# Changes to a minibinder against a DUF4178 domain-containing protein

The target was a DUF4178 domain-containing protein from the Patescibacteria group.

Target sequence: MKIEDLLHHLKPGSQMNIHNKPFVFAGKAKITLDGGDVRYWLYEEDGGFLAVAPDAEELVLFHLLDEEIDPQGGMILHKGDEHEFSYEDAGVATGVDGGAAAEEGDRYSFSDYESDEGRVVRLITNENTGEIKAYEGTVVVEEDILASA

Starting binder: MNYREILRDPNLTAEEKREKIIQIAAEFRRKIREEVAKFVAENGGSPSELSSSEEGHRRLQDFMSRWAEEVQGNPYLHTYIRQLQFILRPRQ

In silico complex, binder last:
């Protein structure tokens, strides 16, 4: 599935398969970063999301973690793998549709920690409420995403 | 082979594309760590001294110039360049 299709042709309840696992689209958040770049978080019903950076053609599939994650000195040890701090950014949710886990107008910051095996831990803070959610993600390419119709 | 060439290669499977992308990201993360470590060793400073010094800004610009072509269109390189800029930005 192409990025353009992901951004413009999904409706709540649309089904896809990613790495042979079902993804049921629930809602979309548009995050306008402080530098002006736009990110789209395409939420599934299970509380995870597909992160889309259209300008960079980047796709990362994130799953919601139930555990608290506490970085130590710029490092997270998760599932036996060391994840180093790699990136952080912040922005405002400038568009929210459907059942996205974001509130339009709220400010979000996130920090990424990466392993050499290609896993990413993302911590997302809603700066308006103080709520922190942790996610574990893996790189996805367009060929991984198969529409169920 | 750069990121966009990997994405567009008709001879690569999705798995092969992901593994090459992961390998490129890990290699550039290692290169960035080496550059920061080299600067600290040569100057006896800390990451915060790197972010507040004229020398730190100069080394960042030199690093960016050397990899400007590879940074274009590669989100993993772009991420690590932004991390280095964050470390090296002026403070206080």
């Amino acid at each position: 599935m192409k990025i353009e299709d992901l951004l413009h042709h999904l409706k709540p309840g649309s089904q896809m398969n990613i790495h042979n696992k079902p993804f049921v689209f629930a809602g979309k958040a548009k995050i306008t970063l402080d530098g002006g770049d736009v990110r789209y978080w395409l939420y599934e019903e299970d509380g995870g999301f597909l992160a889309v950076a259209p300008d960079a053609e980047e796709l990362v599939l994130f799953h919601l973690l139930d555990e608290e994650i506490d970085p130590q000195g710029g490092m997270i040890l998760h599932k036996g793998d060391e994840h180093e701090f790699s990136y952080e950014d912040a922005g405002v949710a400038t568009g929210v549709d459907g059942g996205a886990a974001a509130e339009e107008g709220d400010r979000y910051s996130f920090s990424d920690y990466e392993s050499d095996e290609g896993r990413v831990v993302r911590l997302i803070t809603n700066e308006n409420t103080g709520e922190i959610k942790a996610y574990e993600g893996t790189v996805v390419v367009e060929e991984d995403i198969l529409a169920s119709a | 082979m750069n990121y966009r060439e990997i994405l567009r290669d008709p001879n690569l499977t999705a798995e092969e594309k992901r593994e090459k992308i992961i390998q490129i990201a890990a290699e550039f993360r290692r290169k960035i760590r080496e550059e920061v470590a080299k600067f600290v060793a040569e100057n006896g400073g800390s990451p915060s001294e790197l972010s507040s010094s004229e020398e730190g800004h100069r080394r960042l610009q030199d690093f960016m110039s050397r990899w400007a072509e590879e940074v274009q269109g590669n989100p993993y390189l772009h991420t690590y360049i932004r991390q280095l800029q964050f470390i090296l930005r002026p403070r206080q």

All structures and binding outcomes were computed rather than measured.

## Trial 1: Y3R and T79K

Binder Tyr3, in helix 1, hydrogen-bonded to the backbone of target Glu57, and Thr79, in helix 5, rested against target Tyr87. Together, Y3R and T79K gave a greatly improved predicted affinity and were carried forward. Arg3 bonded to the target backbone at Ala56 and Glu57, while Lys79 kept the Tyr87 contact and added a salt bridge to target Glu58. Positive charge probably suited this acidic surface, although neither change was tested alone.

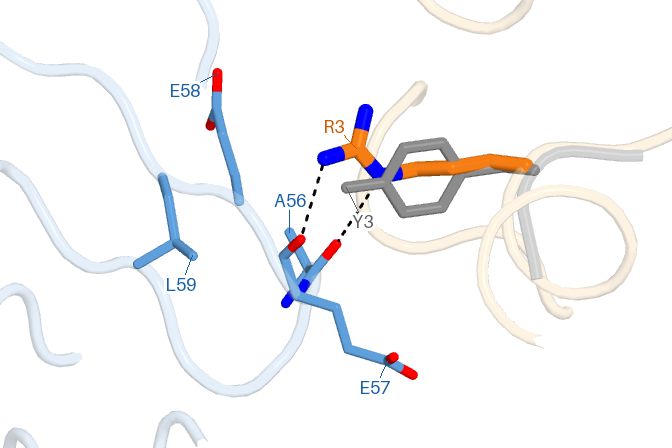
Y3R near target Ala56, Glu57, Glu58 and Leu59, with the old side chain gray, the new one orange and target residues blue. Only one of the repeated predictions is pictured each time, with dashes for its possible hydrogen bonds; a bond that most other predictions lack is treated as absent in the text.

## Trial 2: I22L

Binder Ile22, in helix 2, lay against target Glu117, Gly118 and Val139. Introducing I22L lowered predicted binding, and it was dropped. Leu22 no longer reached Glu117, and neighboring Ile21 lost target Val139. Since the two side chains are isomers, shape probably mattered.

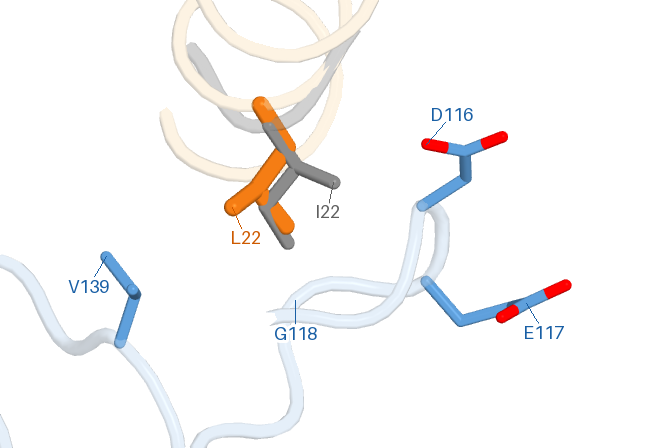
I22L near target Asp116, Glu117, Gly118 and Val139.

## Trial 3: A26I and K79P

Binder Ala26, in helix 2, touched target Asp116, while Lys79 engaged target Glu58 and Tyr87. Judged against the running best, A26I with K79P conferred greatly diminished predicted binding and was discarded. Ile26 still met Asp116, but Pro79 made no lasting contact. The lost salt bridge, a helix strained by proline or crowding at position 26 could each have contributed.

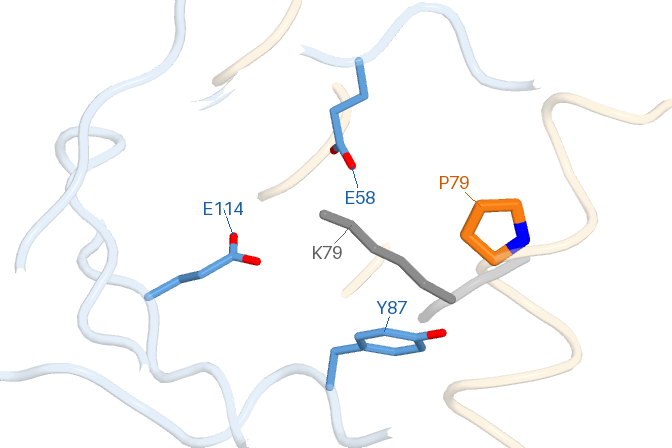
K79P near target Glu58, Tyr87 and Glu114.

## Trial 4: R33N

Binder Arg33, in helix 2, formed a salt bridge with target Glu84. Once R33N was introduced, the modelled interaction persisted essentially unaltered, and the running best was retained. Asn33 only grazed Glu84, suggesting that the bridge contributed little.

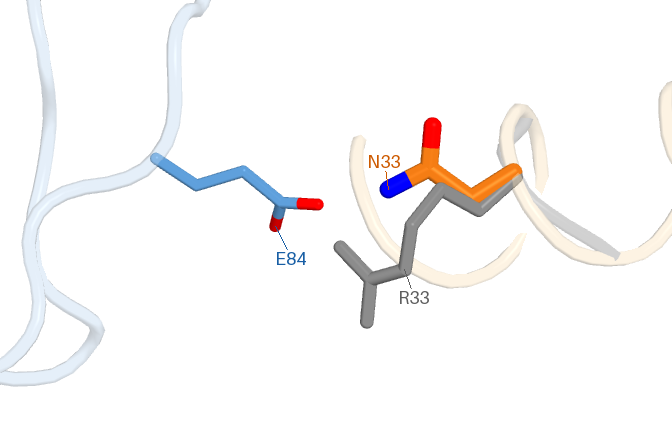
R33N near target Glu84.

## Trial 5: R30Q and K79T

Binder Arg30, in helix 2, paired with target Asp116, and Lys79 with target Glu58. Against the running best, R30Q with K79T likely lost on predicted binding and was set aside. Gln30 had no stable partner, and Thr79 merely brushed target Ser86 and Tyr87. Removing positive charge from beside the acidic surface was a plausible cause, though either change could have been responsible.

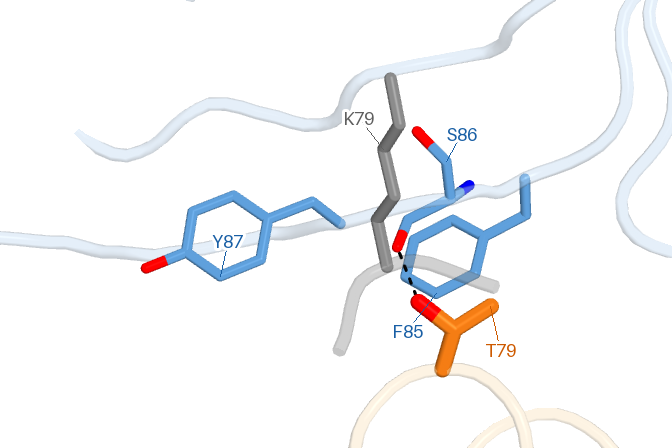
K79T near target Phe85, Ser86 and Tyr87, with the old binder laid onto the new pose.

## Trial 6: Q83E

Binder Gln83, in helix 5, leaned on target Phe85. Introduced into the binder, Q83E gave an improved predicted affinity and joined the running best. Glu83 contacted target Phe85 and Ser86, forming a main-chain hydrogen bond with the latter. Binder Arg29 also traded its salt bridges for bonds to the target backbone at Glu84 and Phe85. A closer fit to this strand seemed a likelier explanation than the added charge.

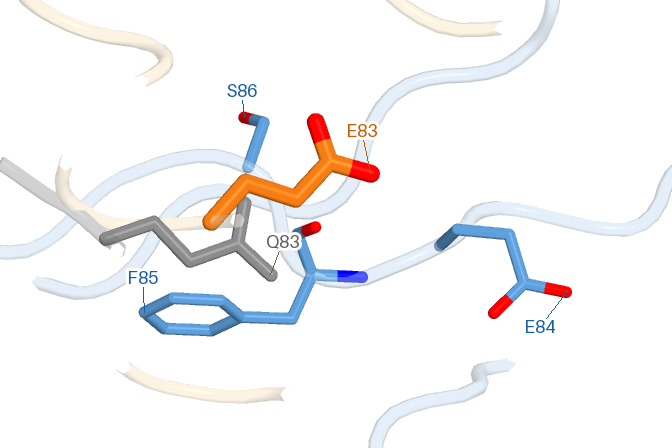
Q83E near target Glu84, Phe85 and Ser86.

## Trial 7: K17E and I21G

In binder helix 2, Lys17 formed a salt bridge with target Glu143, and Ile21 touched target Val139. Introducing K17E and I21G sharply lowered predicted binding, and neither was kept. The variant could not be placed reliably on the target, so its contacts were unknown. Charge repulsion, lost hydrophobic contact and a helix loosened by glycine were all possible causes.

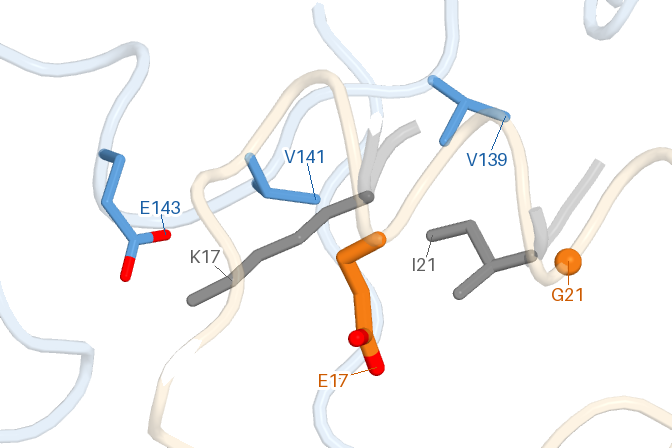
K17E and I21G near target Val139, Val141 and Glu143, with the variant laid onto the earlier design's pose.

## Trial 8: R30K and R33E

Binder Arg30 now only skimmed target Asp116, as Arg33 did target Glu84 and Asp116. Judged against the running best, R30K with R33E conferred diminished predicted binding and was dropped. Lys30 found no consistent partner, and Glu33 sat close to the like-charged Glu84. Repulsion would explain why neutral asparagine had been tolerated at position 33, but an effect of R30K could not be excluded.

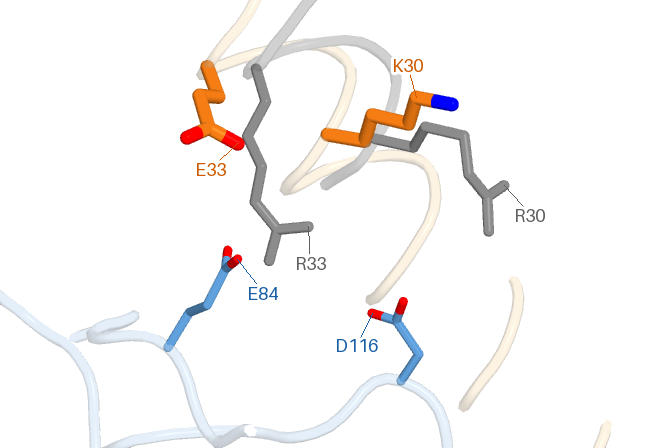
R33E and R30K near target Glu84 and Asp116.

## Trial 9: R29P

Binder Arg29, in helix 2, hydrogen-bonded to the target backbone at Glu84, Phe85 and Glu114. Once R29P was introduced, the modelled interaction weakened greatly, and the change was rejected. Pro29 held no lasting contact, and binder Ala14, Lys17 and Ile21 also lost contacts. Proline probably both removed an anchor and distorted the helix.

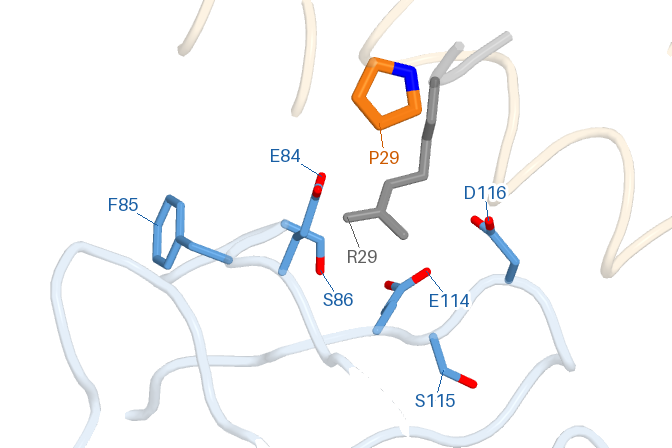
R29P near target Glu84, Phe85, Ser86, Glu114, Ser115 and Asp116.

## Trial 10: P75R

Binder Pro75, in the loop before helix 5, rested on target Asp55 and Ala56. Against the running best, P75R likely tied on predicted binding and was not adopted. Arg75 touched the same residues without forming a salt bridge, suggesting that positive charge was not useful merely for being near an acidic residue.

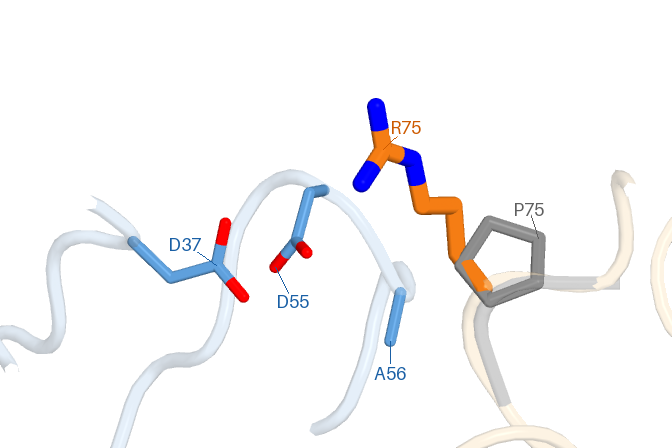
P75R near target Asp37, Asp55 and Ala56.

## Trial 11: R4K and Y80K

Binder Arg4, in helix 1, formed a salt bridge with target Glu57. Tyr80, in helix 5, lay against target Ser86 and Glu114 and hydrogen-bonded to the latter. Together, R4K and Y80K gave a severely compromised predicted affinity and were discarded. Lys4 scarcely reached Glu57, while Lys80 formed a salt bridge with Glu114 but lost the packing. The new bridge apparently could not make up for losing the aromatic ring, the arginine or both.

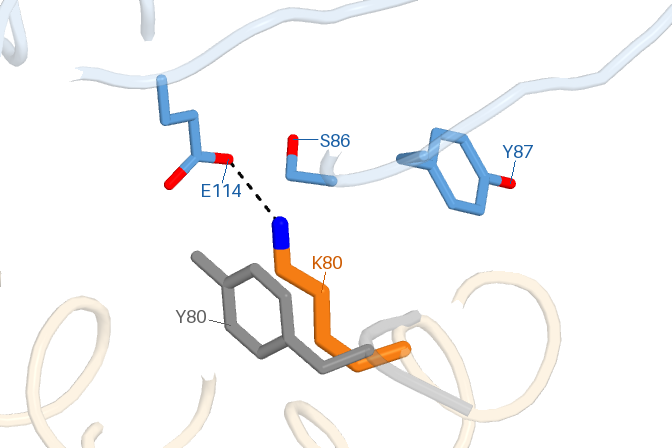
Y80K near target Ser86, Tyr87 and Glu114.

## Trial 12: A26H

Binder Ala26 sat against target Asp116. Introducing A26H greatly lowered predicted binding, so alanine stayed. His26 gained a hydrogen bond to Asp116, but binder Arg29 lost its backbone bonds to target Glu84 and Phe85. The new contact did not explain the outcome; limited room was a possible reason, consistent with the earlier variant containing Ile26.

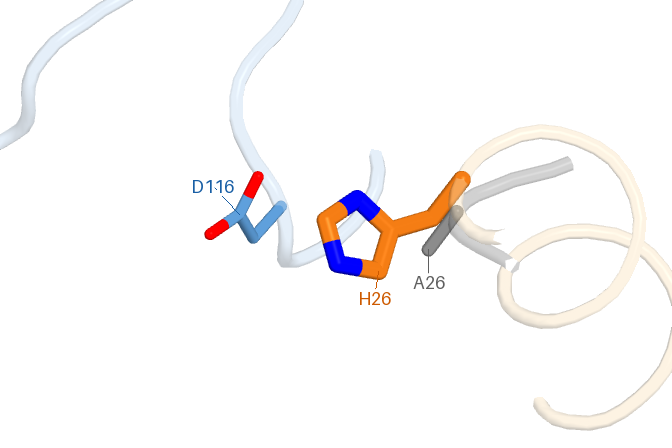
A26H near target Asp116.

## Trial 13: I22A

Binder Ile22 covered target Glu117, Gly118 and Val139. Judged against the running best, I22A conferred greatly diminished predicted binding and was dropped. Ala22 reached only Glu117, and binder Ile21 again lost Val139. With the milder loss for leucine, this suggested that the site needed both the bulk and the shape of isoleucine.

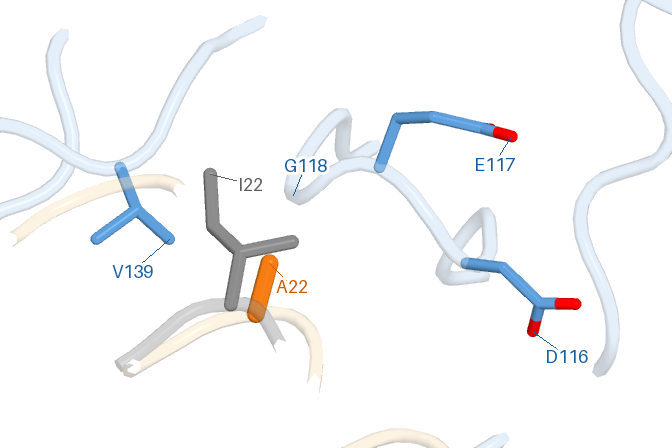
I22A near target Asp116, Glu117, Gly118 and Val139.

## Trial 14: Y76L and E83L

In binder helix 5, Tyr76 lay against target Glu58, and Glu83 against target Phe85 and Ser86. Once Y76L and E83L were introduced, the modelled interaction weakened, and the pair was set aside. Leu76 only grazed target Ala56 and Glu58, and Leu83 retained just Phe85. Either loss of contact could have been responsible.

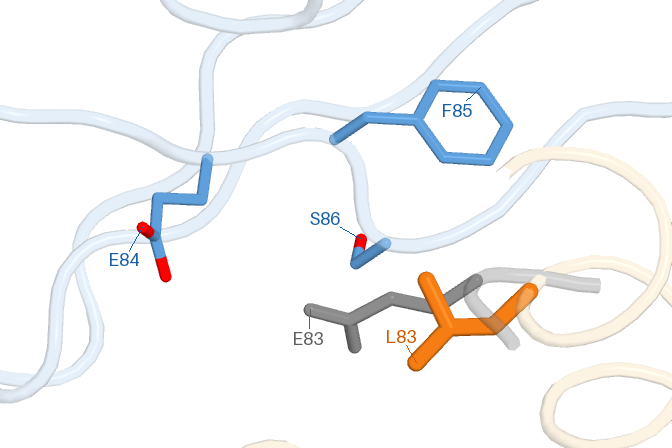
E83L near target Glu84, Phe85 and Ser86.

## Trial 15: E83L

Binder Glu83, which contacted target Phe85 and bonded to the Ser86 backbone, was changed with Tyr76 left in place. Against the running best, E83L likely won on predicted binding and was kept. Leu83 nestled against both residues without the hydrogen bond, binder Arg29 regained its salt bridge to target Glu114, and Tyr76 added contact with target Ala56. Nonpolar packing probably suited the site better than either polar side chain had. The result also implicated Y76L in the preceding loss.

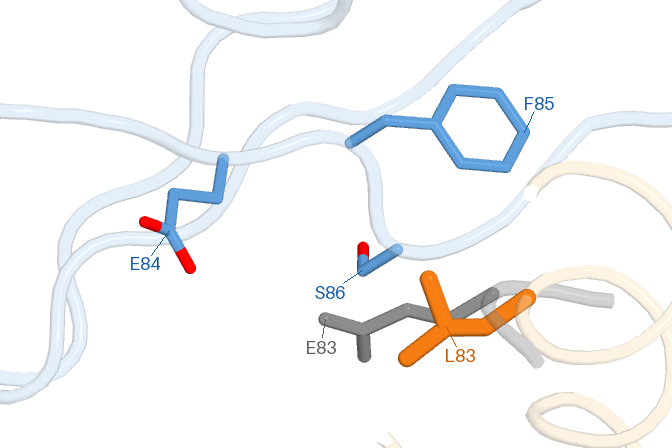
E83L near target Glu84, Phe85 and Ser86.

## What the predictions favored

The best design carried Y3R, T79K and Q83L relative to the start and was predicted to bind far better, with a confidently modelled interface.

Final binder: MNRREILRDPNLTAEEKREKIIQIAAEFRRKIREEVAKFVAENGGSPSELSSSEEGHRRLQDFMSRWAEEVQGNPYLHKYIRLLQFILRPRQ

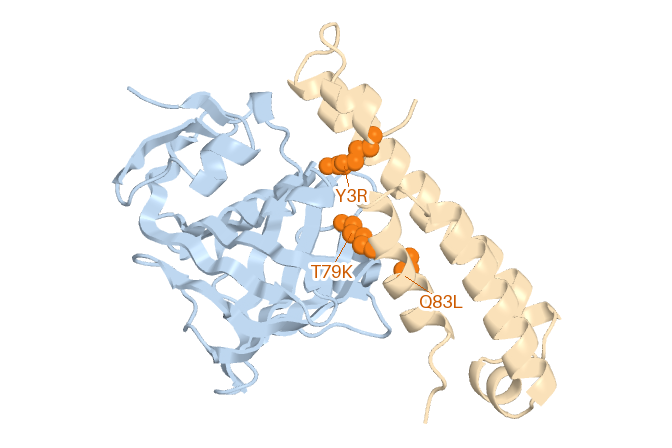
The final complex, with the target pale blue, the binder pale orange and side chains differing from the start as orange spheres.

The predictions favored long, basic binder side chains that reached specific partners: Arg3 and Arg4 at target Ala56 and Glu57, Lys17 at target Glu143, Arg29 at target Glu114, and Lys79 at target Glu58. Of these, only position 29 was changed alone. Binder Arg18 and Arg82 formed salt bridges with target Asp144 and Asp89 but were never varied.

Close packing was also favored, with binder Ile21 and Ile22 over target Val139, a small Ala26 against target Asp116, and Leu83 against target Phe85 and Ser86. Tyrosine was preferred at binder position 76 and, less certainly, at 80. Positions 33 and 75 tolerated asparagine and arginine, respectively.

The predictions disfavored variants with proline or glycine in the contacting helices, a smaller or reshaped side chain at position 22, bulk at position 26, or glutamate facing the target's acidic residues from positions 17 or 33.